Designing a minibinder against an Actinomycetota FAD/NAD(P)-binding domain-containing protein

Target sequence: MFRTLPFPFDGHRFPDALGAVVQRTVLDGTEPAREVVHFSDGSWAIGDGVSDPNLPGAAVATHIWHAIAQNSSIAGLAQMPPGSLARRPGPGEPWQVTALAEDDD

Starting binder: PRRFRFMKLFADLFQLLAEYIPSEDDFDELMRNQDEIMEELKREIAERVAAGESFNYDIDLDEEEIRLYVRIFRRGRLIARFSVNLRDYLLYQ

All structures here are modeled, and every verdict on binding is a prediction from those models, not a measurement.

What does M31R do to the starting binder, our initial template, where M31 in helix 2 rests against target F2? The mutation is predicted to be tolerated, with no real gain, and is not kept. R31 hydrogen-bonds to the backbone of target A61, while binder F14 loses several contacts, so gain and loss may cancel.

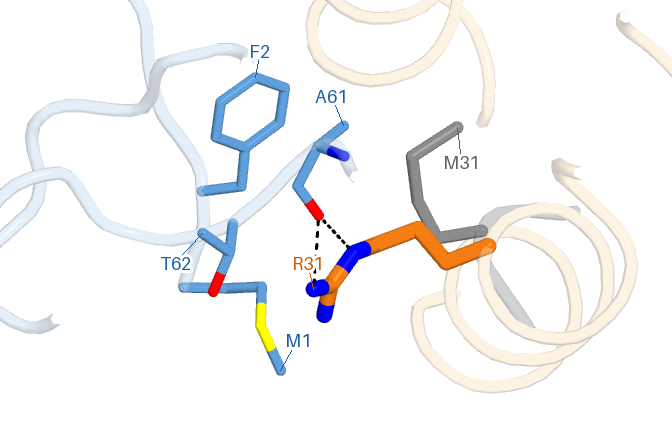
M31R near target F2 and A61, with the old side chain in gray, the new one in orange and target residues in blue. These views use one predicted model apiece and draw its polar contacts as dashes; a bond that most other predictions lack is treated as absent in the text.

How does F4Q+R74K fare? Binder F4, in helix 1, lies against target E35, V37, F39, L85 and L100, while R74, in strand 2, grazes target D105. This variant is predicted to be damaging. Q4 only skims the patch and K74 has no lasting contact. Poorer coverage of a largely hydrophobic surface is the likelier cause, though neither mutation is tested alone.

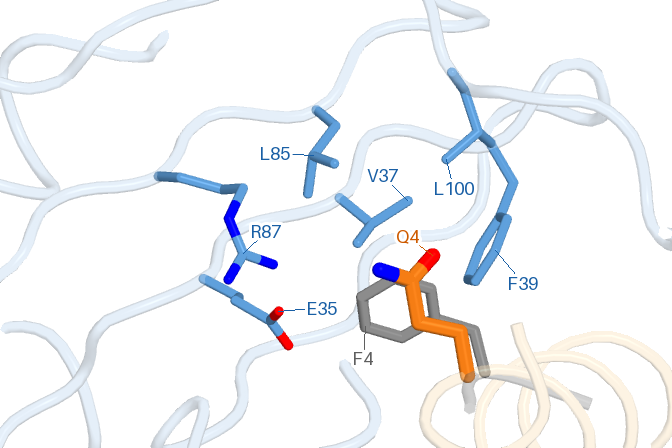
F4Q among target E35, V37, F39, L85 and L100.

What if F4R alone replaces that same ring? The change is predicted to be harmless, though no improvement, so the template stays. R4 forms a salt bridge with target E35, which may offset the lost packing despite the nearby positive charge of target R87.

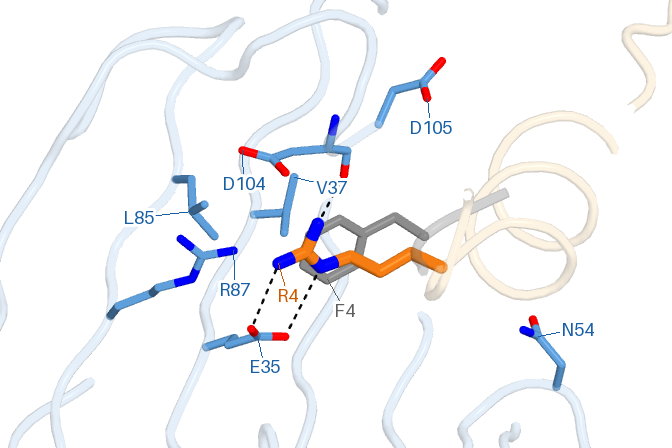
F4R with target E35, V37, L85 and R87.

And F4V+K8M, which also changes a helix 1 lysine that touches target F39 and pairs with target D41? Together they are predicted to be severely damaging. M8 still meets F39 but cannot form the salt bridge, V4 has no stable contact, and binder R3 loses several interactions. Valine probably supplies neither phenylalanine's reach nor arginine's compensating charge.

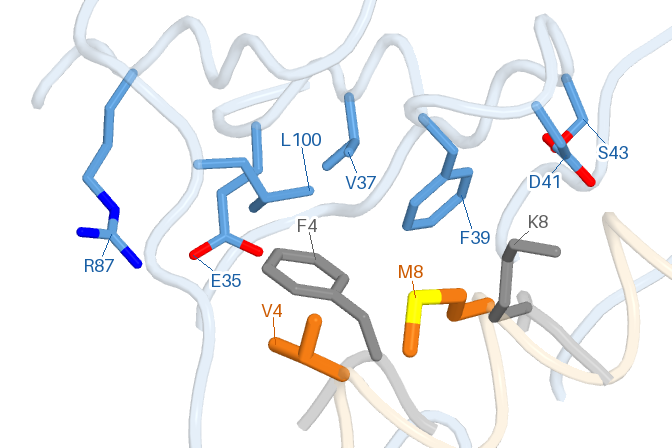
F4V+K8M with target E35, V37, F39 and D41.

What happens with Q34W? In helix 2, Q34 sits against target V60 and A61 and hydrogen-bonds to the A61 backbone. Tryptophan here is predicted to be very harmful. W34 finds no steady partner, and binder F10 also loses V60 and A61, suggesting that the bulky ring cannot fit where the slim amide does.

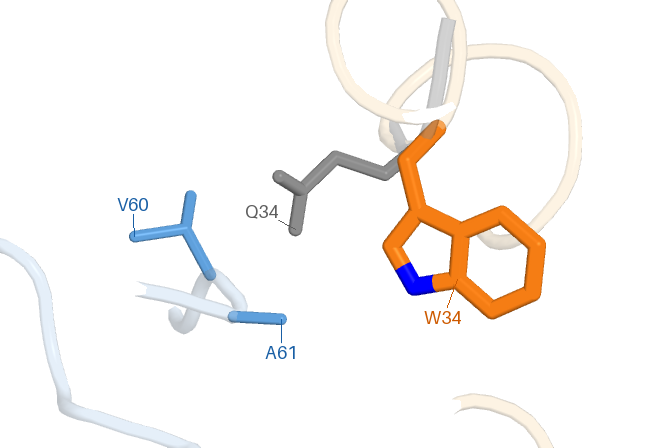
Q34W beside target V60 and A61.

What about M7E, at a helix 1 methionine nestled among target V21, V22, A45, P53 and A59? It is predicted to be highly damaging. E7 retains only P53, and binder R3 loses its salt bridge to target D48. Placing a carboxylate in this nonpolar hollow likely costs it water without offering a partner.

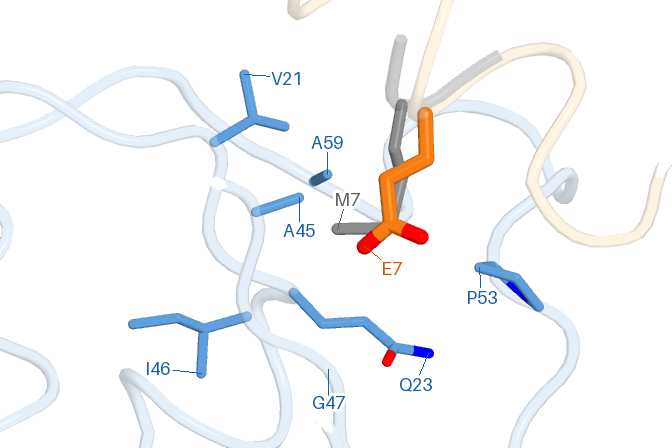
M7E among target V21, A45, P53 and A59.

How does R3H+E39I compare with the template? Binder R3, in helix 1, forms salt bridges with target E35 and D48, touches G49 and P53, and hydrogen-bonds to the S51 backbone. Binder E39, in helix 2, leans on target P56. The pair is predicted to be harmful. I39 keeps P56, and H3 hydrogen-bonds to target E35 and, through its backbone, N54. Both salt bridges disappear, plausibly because histidine is shorter and mostly uncharged.

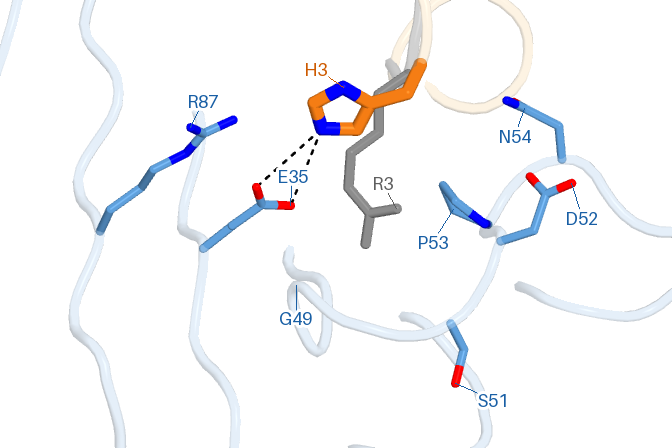
R3H with target E35, G49, S51, P53 and N54.

What comes of Q34V+M38V in helix 2, where Q34 engages target V60 and A61 and M38 has no regular partner? The variant is predicted to be damaging. Neither valine holds on to the target. As with Q34W, loss of the glutamine's hydrogen bond may matter, although M38V could contribute.

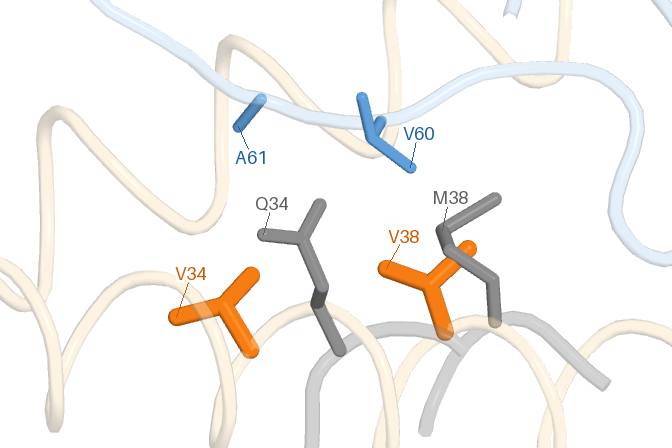
Q34V+M38V near target V60 and A61.

What does R3V+E39N do, again replacing the arginine paired with target E35 and D48 and the glutamate on target P56? It is predicted to be harmful. V3 touches only target P53, and N39 just brushes target P56 and G57. Both variants that remove binder R3 fall behind, which suggests that this acidic patch favors a long, positive side chain.

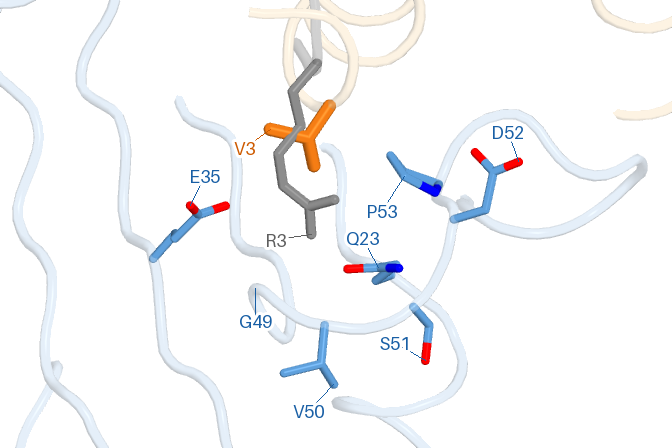
R3V with target E35, G49, S51 and P53.

How about E24S+F27L, at two helix 2 residues that contact target M1? These mutations are predicted to be tolerated, leaving the design about level, and are not adopted. S24 loses contact and L27 scarcely reaches M1, so the original packing there seems to contribute little.

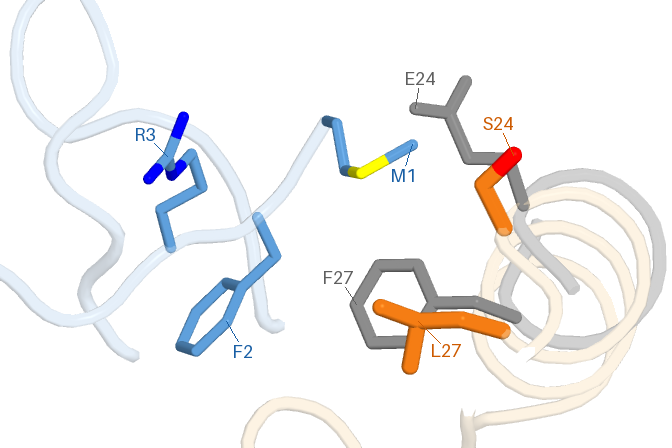
E24S+F27L near target M1, F2 and R3.

What is the effect of K8Y, given that binder K8 meets target F39 and D41? The swap is predicted to be damaging. Y8 still lies against F39, now joined by binder A11, but the salt bridge to D41 is gone. Packing apparently does not replace the charge pair.

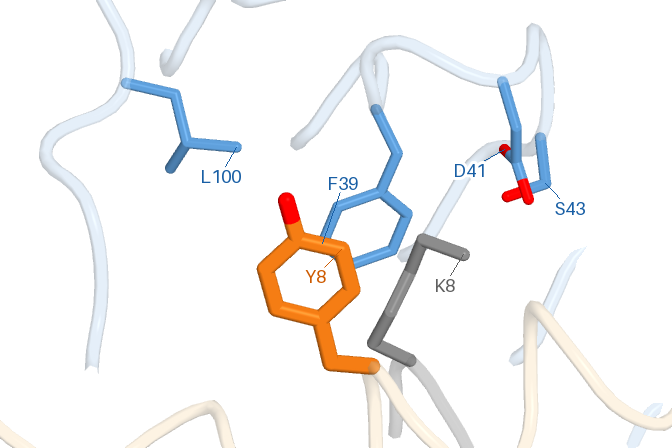
K8Y beside target F39 and D41.

And F27Y, which adds a hydroxyl to the binder ring resting on target M1? This is predicted to be advantageous, and the variant becomes the template. Y27 keeps M1 and hydrogen-bonds to the backbone of target F2, while binder Q15 gains a hydrogen bond to target T4 and binder M38 meets target A59 and V60. These additions probably outweigh the contacts lost by binder R3 and F10.

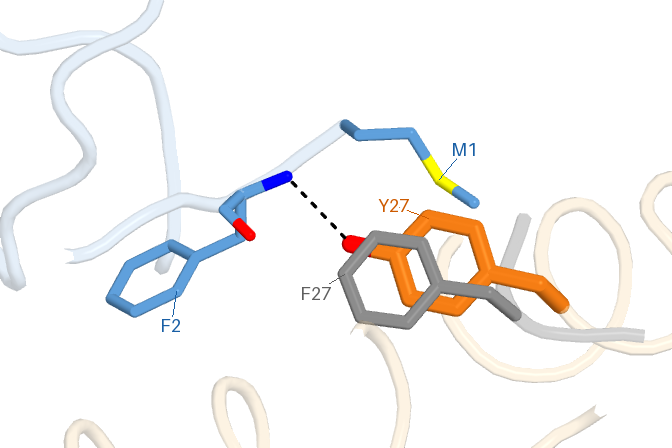
F27Y beside target M1 and F2.

What follows from M31H+S54G? In this template, binder M31 touches target A61, and S54, in a loop, touches target D105. The combination is predicted to be helpful, and both mutations are carried forward. H31 hydrogen-bonds to the A61 backbone, G54 grazes target D104 and D105, and binder R3 regains its salt bridge with target D48. The new hydrogen bond may help, but M31R makes a similar one without benefit, so glycine's flexibility could also matter.

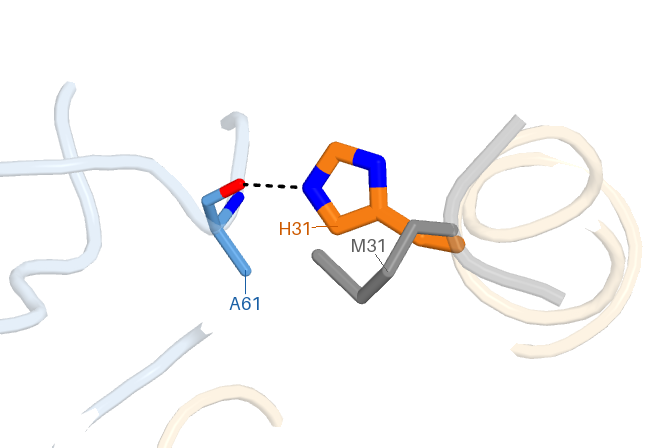
M31H beside target A61.

How does the template respond to F4R+M7W, with F4 on the patch around target V37 and L85, and M7 among target V21, V22, A45 and P53? The pair is predicted to be very damaging. No reliable bound arrangement emerges, so new contacts cannot be described. Since F4R alone is tolerated in the starting binder, an oversized W7 is the main suspect.

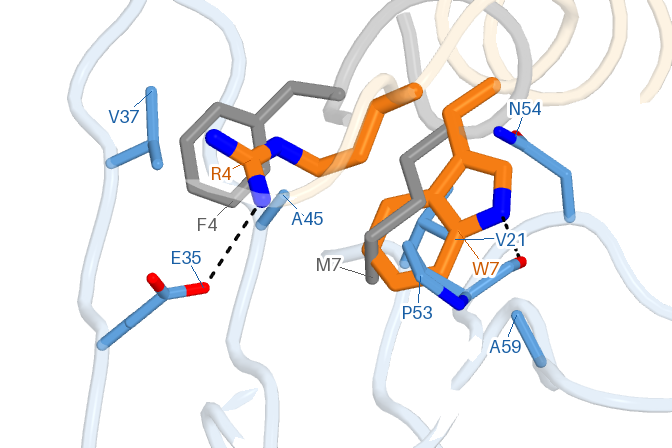
F4R+M7W with target V21, E35, V37, A45 and P53.

What about F6Y+Q15R in helix 1, where F6 lies on target N54, and Q15 touches target F2 and hydrogen-bonds to target T4? The variant is predicted to be harmless but no better, and the template is unchanged. Y6 keeps N54, while R15 contacts T4 and forms a salt bridge with target D41, perhaps an even trade for the hydrogen bond.

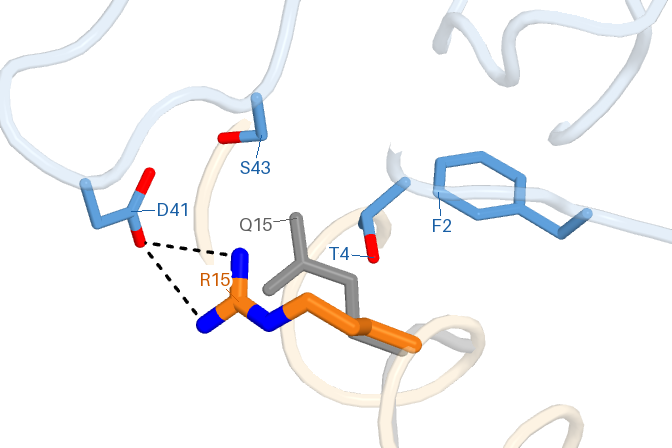
Q15R with target F2, T4 and D41.

What happens when F6S+M7I changes the ring on target N54 and the methionine in the hollow by target V21? The result is predicted to be severely harmful. S6 still touches N54 and bonds to it through its own backbone, and I7 contacts target V21, F39, A45 and P53. These contacts hardly explain so large a drop, though the binder's first three residues each lose an interaction, hinting at a shifted helix tip.

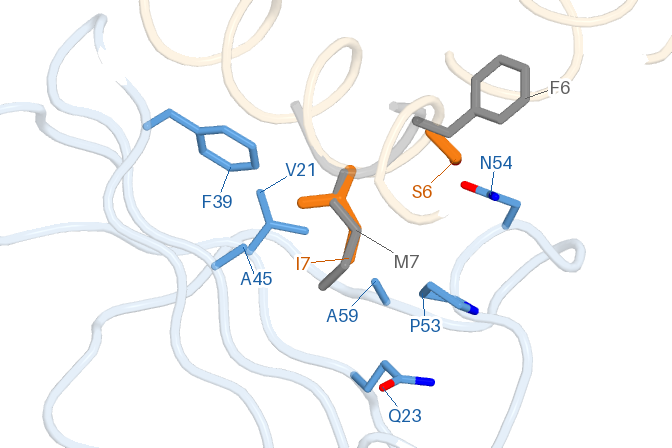
F6S+M7I with target V21, F39, A45, P53 and N54.

How does F6Y+F10Q fare, with F6 on target N54 and F10, also in helix 1, against target V21, A59 and A61? It is predicted to be advantageous and becomes the template. Y6 stays on N54, while Q10 keeps V21 and A59 and hydrogen-bonds to the A59 backbone. That bond is a plausible source of the gain, though F10Q is never tested alone.

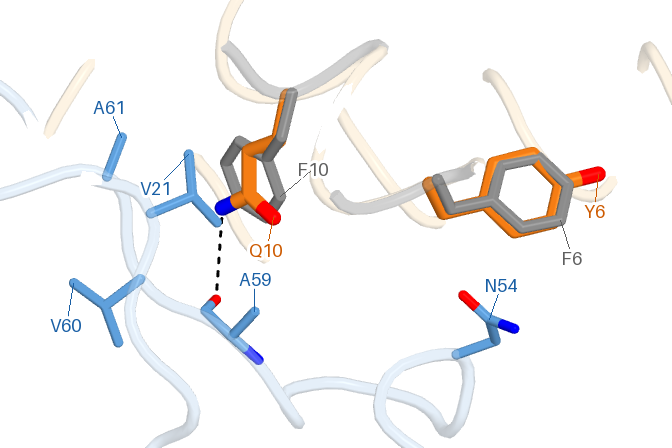
F6Y+F10Q with target V21, N54, A59 and A61.

Which design comes out best? It carries F6Y+F10Q+F27Y+M31H+S54G and is predicted to bind far better than the start, with a confidently modeled interface.

Final binder: PRRFRYMKLQADLFQLLAEYIPSEDDYDELHRNQDEIMEELKREIAERVAAGEGFNYDIDLDEEEIRLYVRIFRRGRLIARFSVNLRDYLLYQ

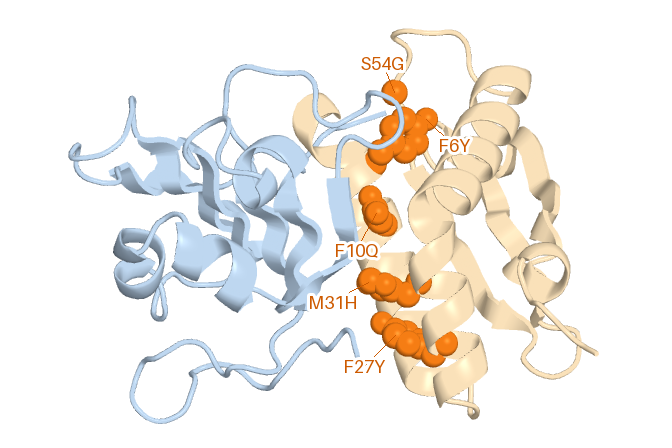
The final complex, with the target in pale blue, the binder in pale orange and side chains that differ from the start as orange spheres.

What, then, does this target want from a binder? In helix 1, the predictions favor a flexible, nonpolar methionine at position 7 for the hollow around target V21, A45 and P53. They favor positive charges on either side, with binder R3 facing target E35 and D48 and binder K8 facing target D41. Position 4 suits phenylalanine, or an arginine that reaches target E35.

The predictions also favor side chains that hydrogen-bond to the target's backbone: binder Q10 to target A59, Y27 to target F2, and H31 and Q34 to target A61. They argue against a negative charge at binder position 7, tryptophan at 34 and loss of the salt bridge at 8. Less certainly, because the evidence comes from paired mutations, they disfavor replacing R3, shortening positions 4 or 34, and putting a bulky or branched residue at 7.